# Designing a minibinder for a Nitrososphaeria DUF2604 protein

The target is a DUF2604 domain-containing protein from Nitrososphaeria.

Target sequence: MSSQSSNQDTRGNTPRFQVIFVIQGREFPVTVNANQAIRGAVQQALHDSGNQGSADGWQLRTEDGHLLDLQQSFESQGITSTVKLFLSKGAGRGG

Starting binder sequence: MSEITYILHIEADDVLLLHATFPTLDDARREIREVLRRVVAEGRDFTLYANVFRRNPDGKSERVVNVKAVMSTKDGLEPTVKPDPDFLRRLGLN

Structure prediction before any mutation:
Amino acid sequence: MSSQSSNQDTRGNTPRFQVIFVIQGREFPVTVNANQAIRGAVQQALHDSGNQGSADGWQLRTEDGHLLDLQQSFESQGITSTVKLFLSKGAGRGG
Amino acid sequence: MSEITYILHIEADDVLLLHATFPTLDDARREIREVLRRVVAEGRDFTLYANVFRRNPDGKSERVVNVKAVMSTKDGLEPTVKPDPDFLRRLGLN
């Protein structure tokens, strides 16, 4: 069960950039491809922060408070370059 | 012409309580006090994080406030980052 790798080499064919996830007052940078689904990056950030790696029950927002769909890619939601995104569990609402 | 704005993000026990923007840091700090007052009034344990990011005209955001507040029924409210001492006093929690 040591294999955590996936086809990481395929990320070299698309632009990569950093997403900085804010979790519990701390920042966790993750390098992503624009065409990858957001959920995988969220799971990485949750692991890095010491939470469970499941993205279930978590919400991701832009600085302006716009809620992102974790099943979609970064680029399909207009995210193609370095950005700060905010993770929280999904009981609250921003304006 | 972008203006400086302040992004406030408050969560308690990982649950989002507030995500909003304000024109001044003082507005954001006032809102932290209001939210914290209400959470403390619930009378339960919590861990609250409040962060304010300043979005500069160049589009970069930098953190300018980092507050962690832990409420324990045996120890009371304990900040673990050094906020303005008057912040806690104005809330009536010390």
């Amino acid at each position: 069960m040591s294999s955590q790798s996936s086809n990481q080499d395929t990320r070299g064919n698309t632009p990569r950039f950093q997403v900085i996830f804010v979790i519990q007052g701390r920042e966790f940078p993750v390098t992503v491809n624009a065409n990858q689904a957001i959920r995988g990056a969220v799971q990485q950030a949750l692991h890095d922060s010491g939470n469970q790696g499941s993205a279930d029950g978590w919400q991701l927002r832009t600085e302006d408070g716009h809620l992102l769909d974790l099943q979609q890619s970064f680029e399909s939601q207009g995210i193609t370059s370095t950005v700060k995104l905010f993770l929280s569990k999904g009981a609250g609402r921003g304006g | 012409m972008s203006e400086i704005t302040y992004i406030l993000h408050i969560e308690a026990d990982d649950v989002l309580l507030l995500h909003a923007t304000f024109p001044t840091l003082d507005d954001a700090r006032r809102e932290i006090r209001e939210v914290l007052r209400r959470v403390v009034a619930e009378g339960r344990d919590f861990t609250l994080y409040a962060n304010v990011f300043r979005r500069n005209p160049d589009g970069k955001s930098e953190r300018v406030v980092n507050v962690k507040a832990v409420m324990s029924t045996k120890d009371g409210l304990e900040p673990t980052v050094k906020p303005d001492p008057d912040f806690l006093r104005r809330l009536g929690l010390n």

All structures and binding effects described here are predicted by computation, not measured in a laboratory.

## 1. Positions 7 and 16

The first mutant changes binder isoleucine 7 to threonine and leucine 16 to isoleucine, and is predicted to diminish binding. In the starting design, Ile7 lies against target Glu63 and Leu16 against target Arg61. The mutant cannot be placed reliably on the target. Lost nonpolar surface at 7 or altered branching at 16 could be responsible. The starting design remains the running best, and each mutant is built on, and compared with, the running best of the moment.

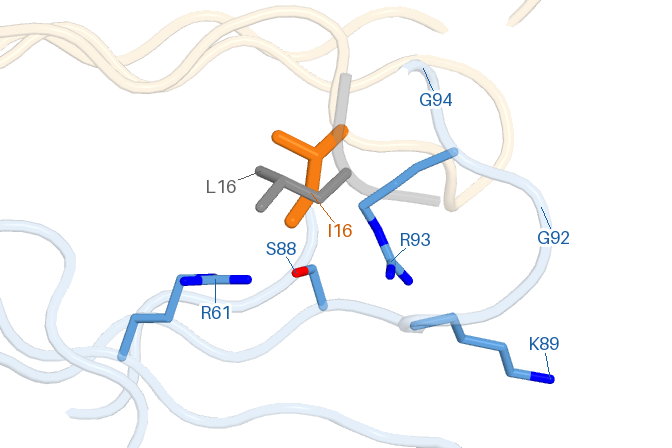
Leucine 16 to isoleucine near target Arg61, Lys89 and Arg93, with the old side chain in gray, the new one in orange and target residues in blue. Dashes in these pictures mark polar contacts in a single prediction; a bond that most other predictions lack is treated as absent in the text.

## 2. Position 61

Changing binder serine 61 to threonine is predicted to be tolerated, leaving binding about the same. Threonine retains a hydroxyl group and the hydrogen bond to target Glu63, although the binder's backbone hydrogen bond to target Lys84 disappears. The replacement is not kept.

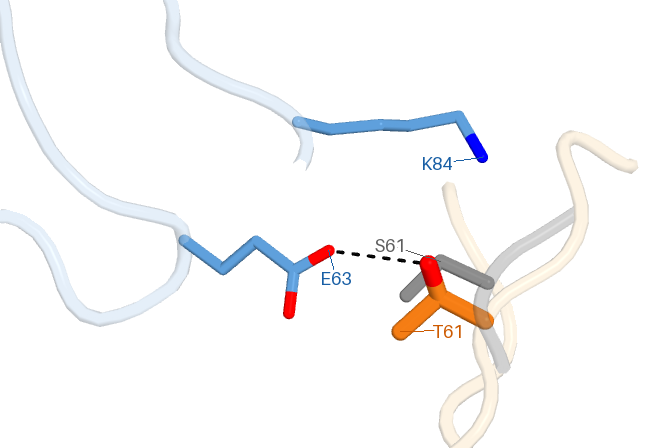
Serine 61 to threonine, with target Glu63 and Lys84.

## 3. Positions 16 and 90

Binder leucine 16 to histidine, together with arginine 90 to phenylalanine, is predicted to improve binding. His16 still rests against target Arg61 and adds a backbone-to-backbone hydrogen bond with target Lys89. Position 90, in the second helix, has no lasting target contact with either side chain.

Binder His19 gains contact with target Asp64 but loses its contact with Phe86 and its hydrogen bond to the Thr62 backbone. Binder Asp14 loses its hydrogen bond to target Gln24. The new backbone bond may outweigh these losses, but neither replacement can be credited alone. Both enter the running best.

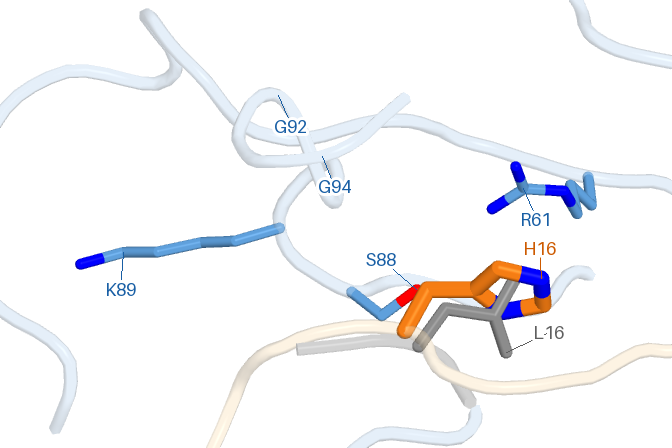
Leucine 16 to histidine, with target Arg61, Ser88 and Lys89.

## 4. Position 9

With histidine 9 changed to lysine, the mutant is expected to be a weaker binder. Binder His9, in the first strand, leans on target Phe86, whereas the lysine mutant has no dependable bound structure. A flat ring probably suits this aromatic neighbor better than a flexible, charged chain does. His9 stays.

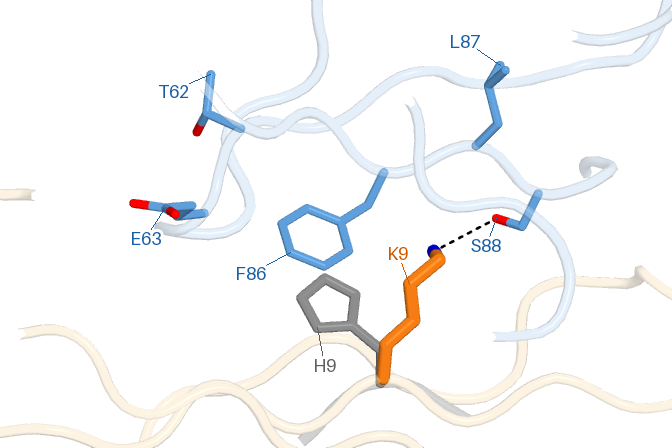
Histidine 9 to lysine, with target Phe86, Leu87 and Ser88.

## 5. Position 11

Replacing binder glutamate 11 with serine is predicted to impair binding. Glu11 reaches from the first strand to target Ser88, and without it the binder's placement becomes uncertain. Serine is shorter and uncharged, so reach, negative charge or both may matter here. The running best is unchanged.

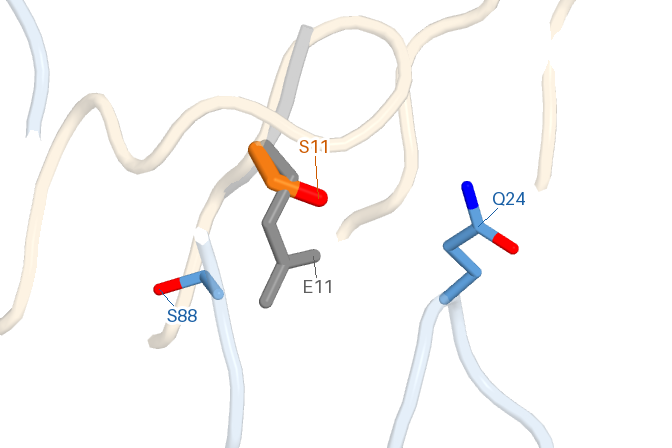
Glutamate 11 to serine, with target Gln24 and Ser88.

## 6. Positions 49 and 55

This mutant combines tyrosine 49 to phenylalanine with arginine 55 to proline, a pairing predicted to be damaging. In the binder's third strand, Tyr49 contacts target Gln24, and Arg55 forms salt bridges with target Glu63 and Asp64. No reliable complex emerges for the mutant. Proline removes the charge and the backbone NH, making it a plausible culprit, though the loss of the tyrosine hydroxyl may contribute. Neither replacement is kept.

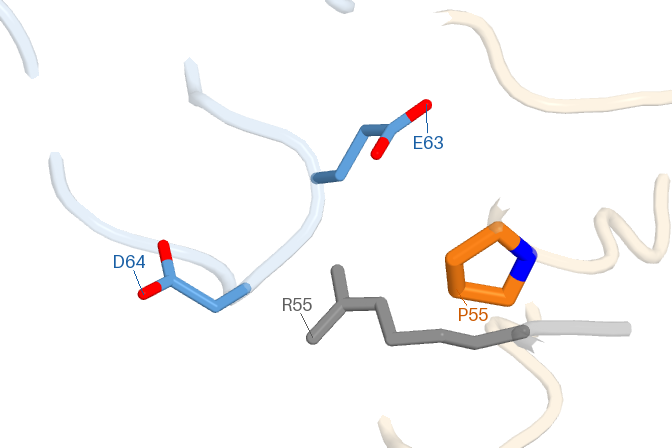
Arginine 55 to proline, with target Glu63 and Asp64.

## 7. Positions 14 and 53

Binder aspartate 14 to leucine, with phenylalanine 53 to tyrosine, is predicted to diminish binding. Leu14, in a loop, preserves the contacts with target Trp58 and Lys89, including the backbone hydrogen bond, and also reaches Gln24. However, it cannot form the salt bridge that Asp14 makes with Lys89. Tyr53 lies against target Lys84 and Phe86 just as Phe53 does. The lost charge may explain the result, but the added hydroxyl at 53 cannot be ruled out. The mutant is dropped.

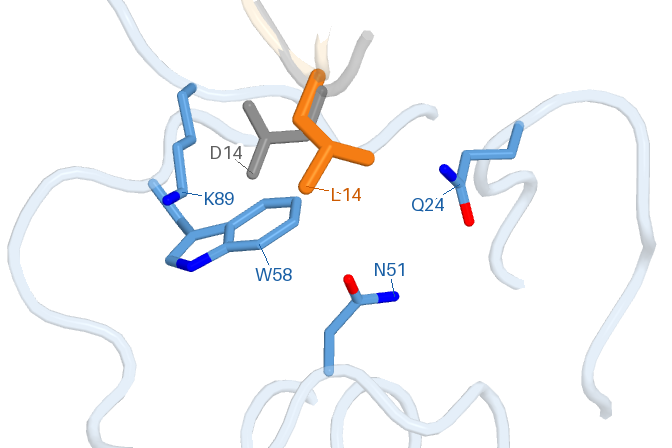
Aspartate 14 to leucine, with target Gln24, Trp58 and Lys89.

## 8. Positions 11 and 61

Changing binder glutamate 11 to lysine and serine 61 to asparagine is predicted to be severely damaging. Before the change, Glu11 touches target Ser88 and Ser61 hydrogen-bonds to target Glu63; afterward, the binding arrangement is unresolved. Lysine reverses the charge at 11, where serine also fares poorly, and asparagine swaps a small hydroxyl for a larger amide. Their effects cannot be separated, and both are discarded.

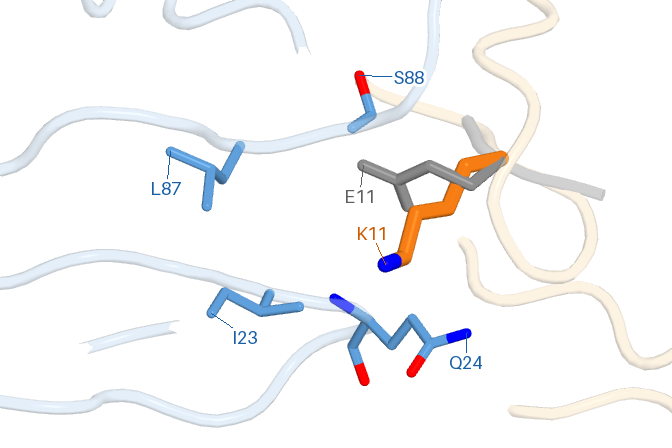
Glutamate 11 to lysine, laid onto the earlier design's pose, with target Gln24 and Ser88.

## 9. Position 63

The replacement of binder arginine 63 with leucine is predicted to impair binding greatly. From the fourth strand, Arg63 hydrogen-bonds to the backbone of target Gly25 and forms a salt bridge with target Glu27. Leucine's hydrocarbon side chain can do neither, which probably explains why the mutant finds no convincing position on the target. Arg63 is retained.

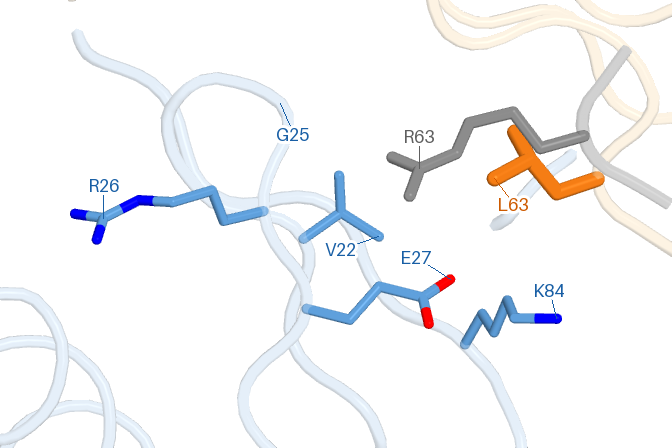
Arginine 63 to leucine, with target Gly25 and Glu27.

## 10. Position 53

A much weaker binder is expected when phenylalanine 53 becomes methionine. Binder Phe53 sits against target Lys84 and Phe86, while the methionine mutant yields no trustworthy complex. Both side chains are hydrophobic, so the site seems to need more than that, perhaps the breadth and rigidity of the phenyl ring. Phe53 stays.

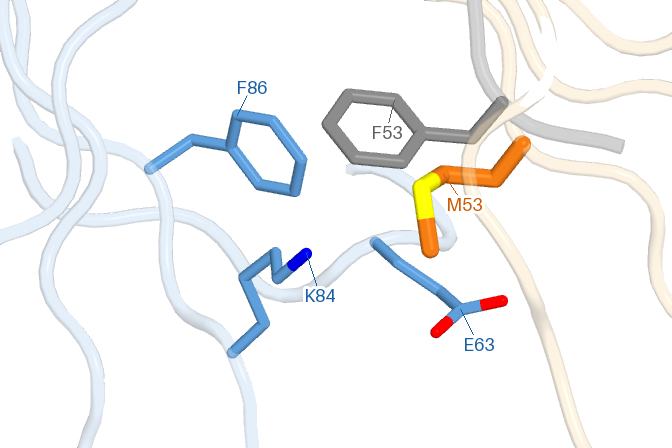
Phenylalanine 53 to methionine, with target Lys84 and Phe86.

## 11. Position 17

Binder leucine 17 to alanine is predicted to boost binding substantially. Leu17, in the second strand, makes no sustained target contact, and Ala17 only grazes target Ser88, Lys89, Gly92 and Arg93.

The larger change is that the binder shifts on the target. Binder His9 gains a hydrogen bond to the backbone of target Leu87, Glu11 meets target Gln24, and His19 meets target Arg61. Meanwhile, Asp14 gives up its salt bridge, backbone bond and close packing with target Lys89. Removing bulk may let the binder settle into a better overall fit. This mutant becomes the running best.

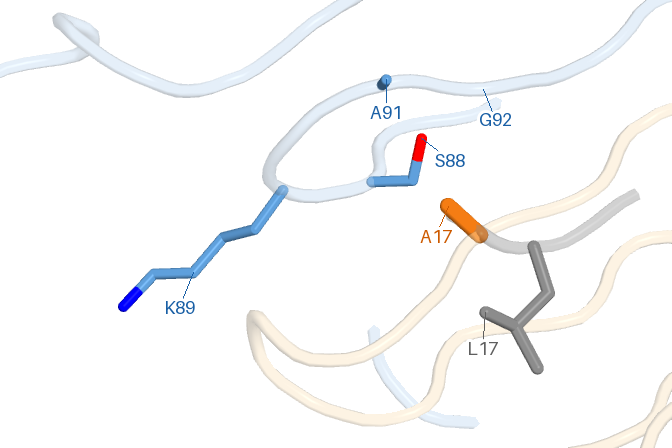
Leucine 17 to alanine, with target Ser88, Lys89 and Gly92.

## 12. Positions 7 and 53

Binder isoleucine 7 to valine, combined with phenylalanine 53 to histidine, is predicted to diminish binding sharply. In the running best, Ile7 touches target Glu63, and Phe53 lies across target Val22, Lys84 and Phe86. The mutant's placement is unreliable. Valine is shorter than isoleucine, and histidine is smaller and more polar than phenylalanine, so either could weaken the packing. Neither is carried forward.

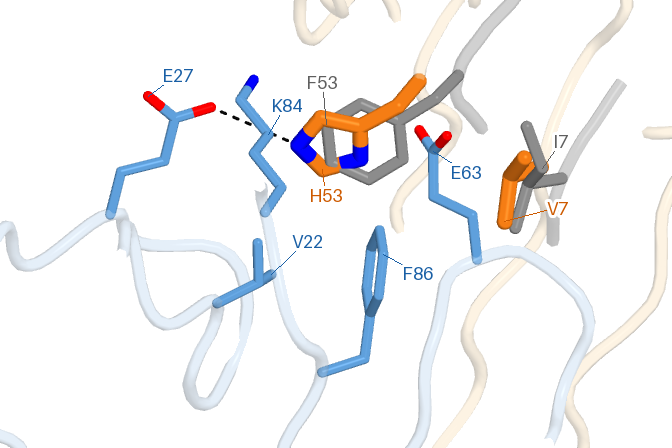
Phenylalanine 53 to histidine and isoleucine 7 to valine, with target Val22, Glu63, Lys84 and Phe86.

## 13. Position 16

Changing binder histidine 16 to glycine is predicted to be highly damaging. His16 at this stage only brushes target Arg93, and Gly16 only brushes target Lys89, but binder His9 loses its hydrogen bond to the target Leu87 backbone. Glycine's flexibility may loosen the second strand and disturb the neighboring one. His16 is kept.

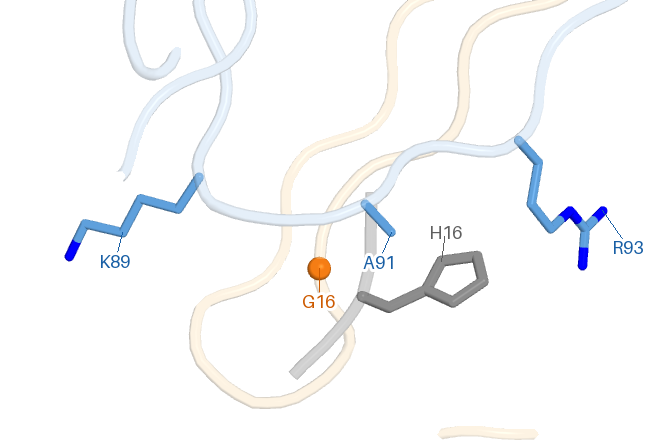
Histidine 16 to glycine, with target Lys89 and Arg93.

## 14. Positions 14 and 34

With aspartate 14 changed to asparagine and glutamate 34 to arginine, the mutant is expected to be a far weaker binder. Binder Asp14 has only marginal contact with target Lys89, and Glu34, in the first helix, has no persistent target contact. Even so, the mutant has no well-defined position on the target. Both replacements make the binder more positive, but the contacts do not explain the loss. The running best stands.

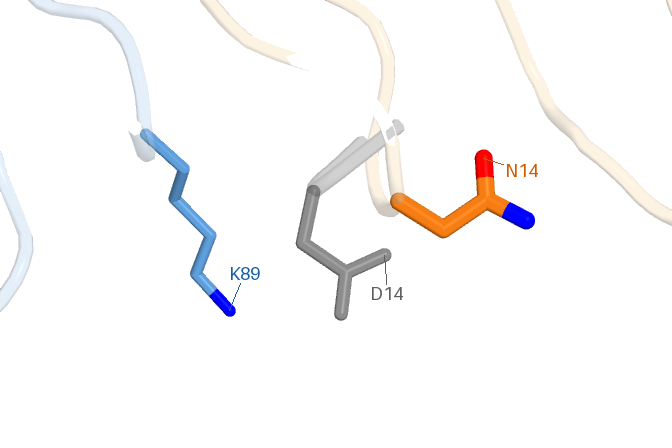
Aspartate 14 to asparagine, laid onto the earlier design's pose, with target Lys89.

## 15. Position 14

On its own, binder aspartate 14 to asparagine is predicted to impair binding severely, so it could account for the previous result. The faint contact with target Lys89 disappears, which seems too little to explain such an effect. Because asparagine is similar in size but neutral, and leucine also removes the charge, the carboxylate may matter, either by attracting basic target residues or by shaping the binder's loop. Asp14 stays.

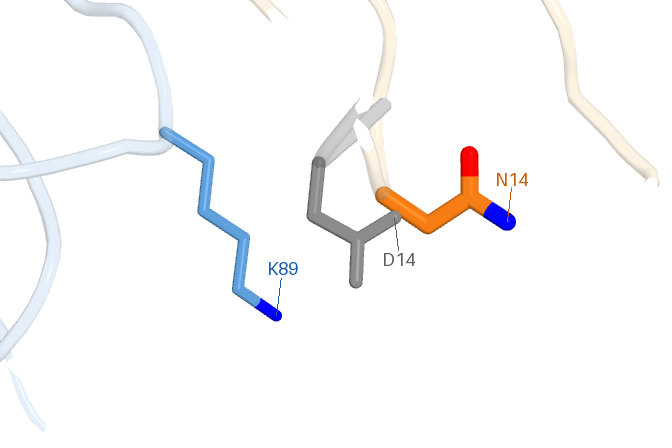
Aspartate 14 to asparagine, with target Lys89.

## 16. Positions 15 and 61

Binder valine 15 to isoleucine, together with serine 61 to threonine, is predicted to be advantageous. Neither valine nor isoleucine at 15 holds a contact with the target. At 61, the hydrogen bond switches from target Glu63 to target Lys84. Both new residues are branched at the beta carbon, a shape that suits strands. Threonine alone makes little difference in mutant 2, so the gain may come from Ile15, the pair or the changed setting. Both join the running best.

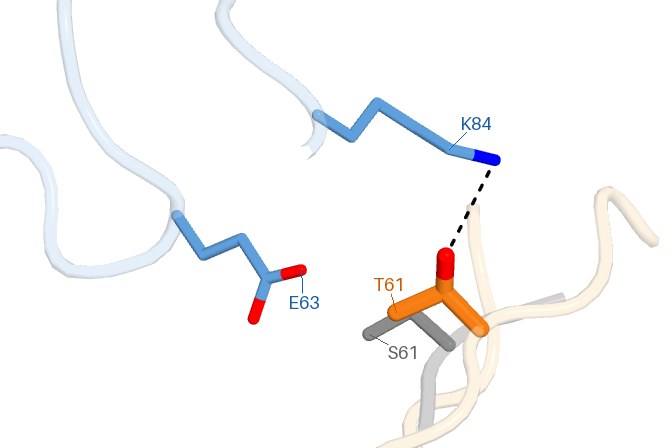
Serine 61 to threonine, with target Glu63 and Lys84.

## 17. Positions 14 and 66

A large drop in binding is predicted for binder aspartate 14 to asparagine plus asparagine 66 to lysine. Position 14 skims target Lys89 in both designs. Asn66 fits against target Gly25 and hydrogen-bonds to its backbone, whereas Lys66 makes only glancing contact. Binder Ala17 also loses a backbone hydrogen bond with target Arg93, and His19 loses its packing against target Glu63. Asn14 is already very costly alone, so the share due to Lys66 is unclear. The mutant is set aside.

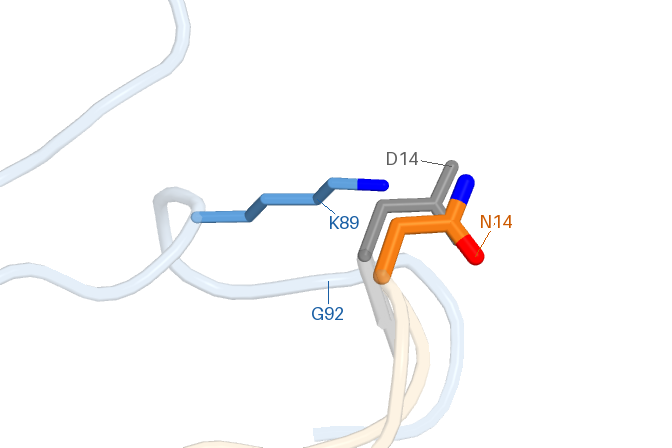
Aspartate 14 to asparagine, with target Lys89 and Gly92.

## 18. Positions 2 and 66

Changing binder serine 2 to proline and asparagine 66 to lysine is predicted to diminish binding. Position 2 does not engage the target in either form. Lys66 again loses the hydrogen bond and close fit with target Gly25, suggesting that a short amide suits this backbone better than a long amine. That is the likelier cause, although it is not isolated. Neither replacement is adopted.

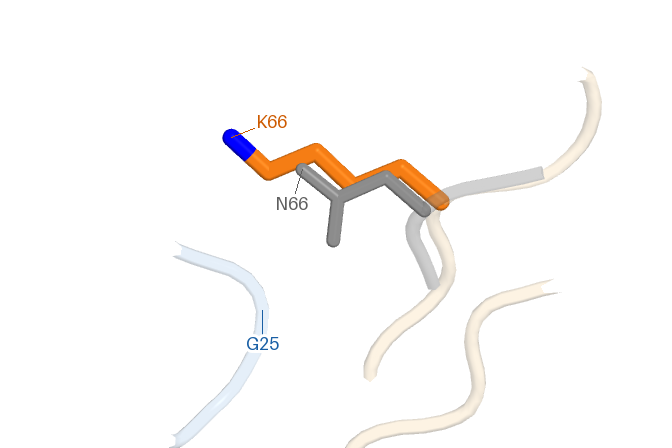
Asparagine 66 to lysine, with target Gly25.

## 19. Positions 14 and 16

Binder aspartate 14 to asparagine, paired with histidine 16 to glycine, is predicted to be very damaging. Position 14 loses its light touch on target Lys89, and position 16 no longer lies against target Arg93. The hydrogen bonds from binder His9 and Ala17 to the backbone of target Leu87 and Arg93, respectively, also vanish. As with each replacement alone, the cost may reflect a looser loop and second strand. The running best is unchanged.

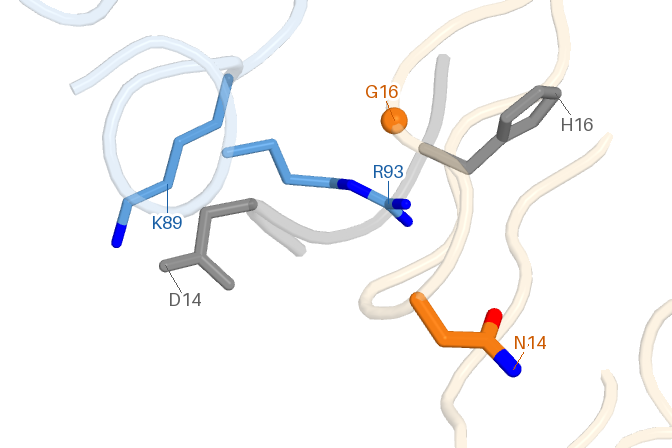
Histidine 16 to glycine and aspartate 14 to asparagine, with target Lys89 and Arg93.

## What this target wants from a binder

The best design overall is mutant 16, which is expected to be a much stronger binder than the start and has a confidently predicted interface. It carries valine 15 to isoleucine, leucine 16 to histidine, leucine 17 to alanine, serine 61 to threonine and arginine 90 to phenylalanine.

Final binder sequence: MSEITYILHIEADDIHALHATFPTLDDARREIREVLRRVVAEGRDFTLYANVFRRNPDGKTERVVNVKAVMSTKDGLEPTVKPDPDFLRFLGLN

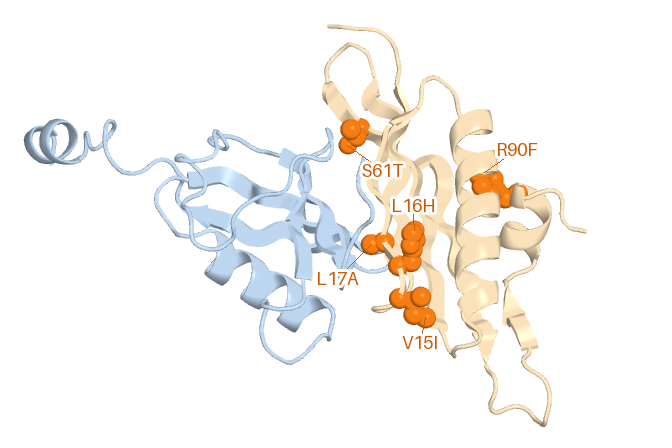
The final complex, with the target in pale blue, the binder in pale orange and the side chains that differ from the start as orange spheres.

The predictions favor rings around target Phe86, supplied by binder His9, His19 and Phe53, with Phe53 also covering Val22 and Lys84. They favor arginine at binder 55, facing target Glu63 and Asp64, and isoleucine at 7 beside Glu63, although these positions are only tested in pairs. A hydroxyl at binder 61 offers a hydrogen bond to target Glu63 or Lys84.

The target's backbone matters too. Binder Arg63 and Asn66 hydrogen-bond to it at Gly25, Glu11 at Gln24, His9 at Leu87, and His19 at Thr62 and Glu63, while Tyr49 rests against Gln24. Near target Arg93, the predictions favor histidine at binder 16 and a small residue at 17. They also favor aspartate at 14, despite its scant direct contact.

The replacements to avoid, on the predicted evidence of single changes, are lysine at binder 9, serine at 11, asparagine at 14, glycine at 16, methionine at 53 and leucine at 63. Proline at 55 and lysine at 66 are also suspect, on the weaker evidence of paired changes.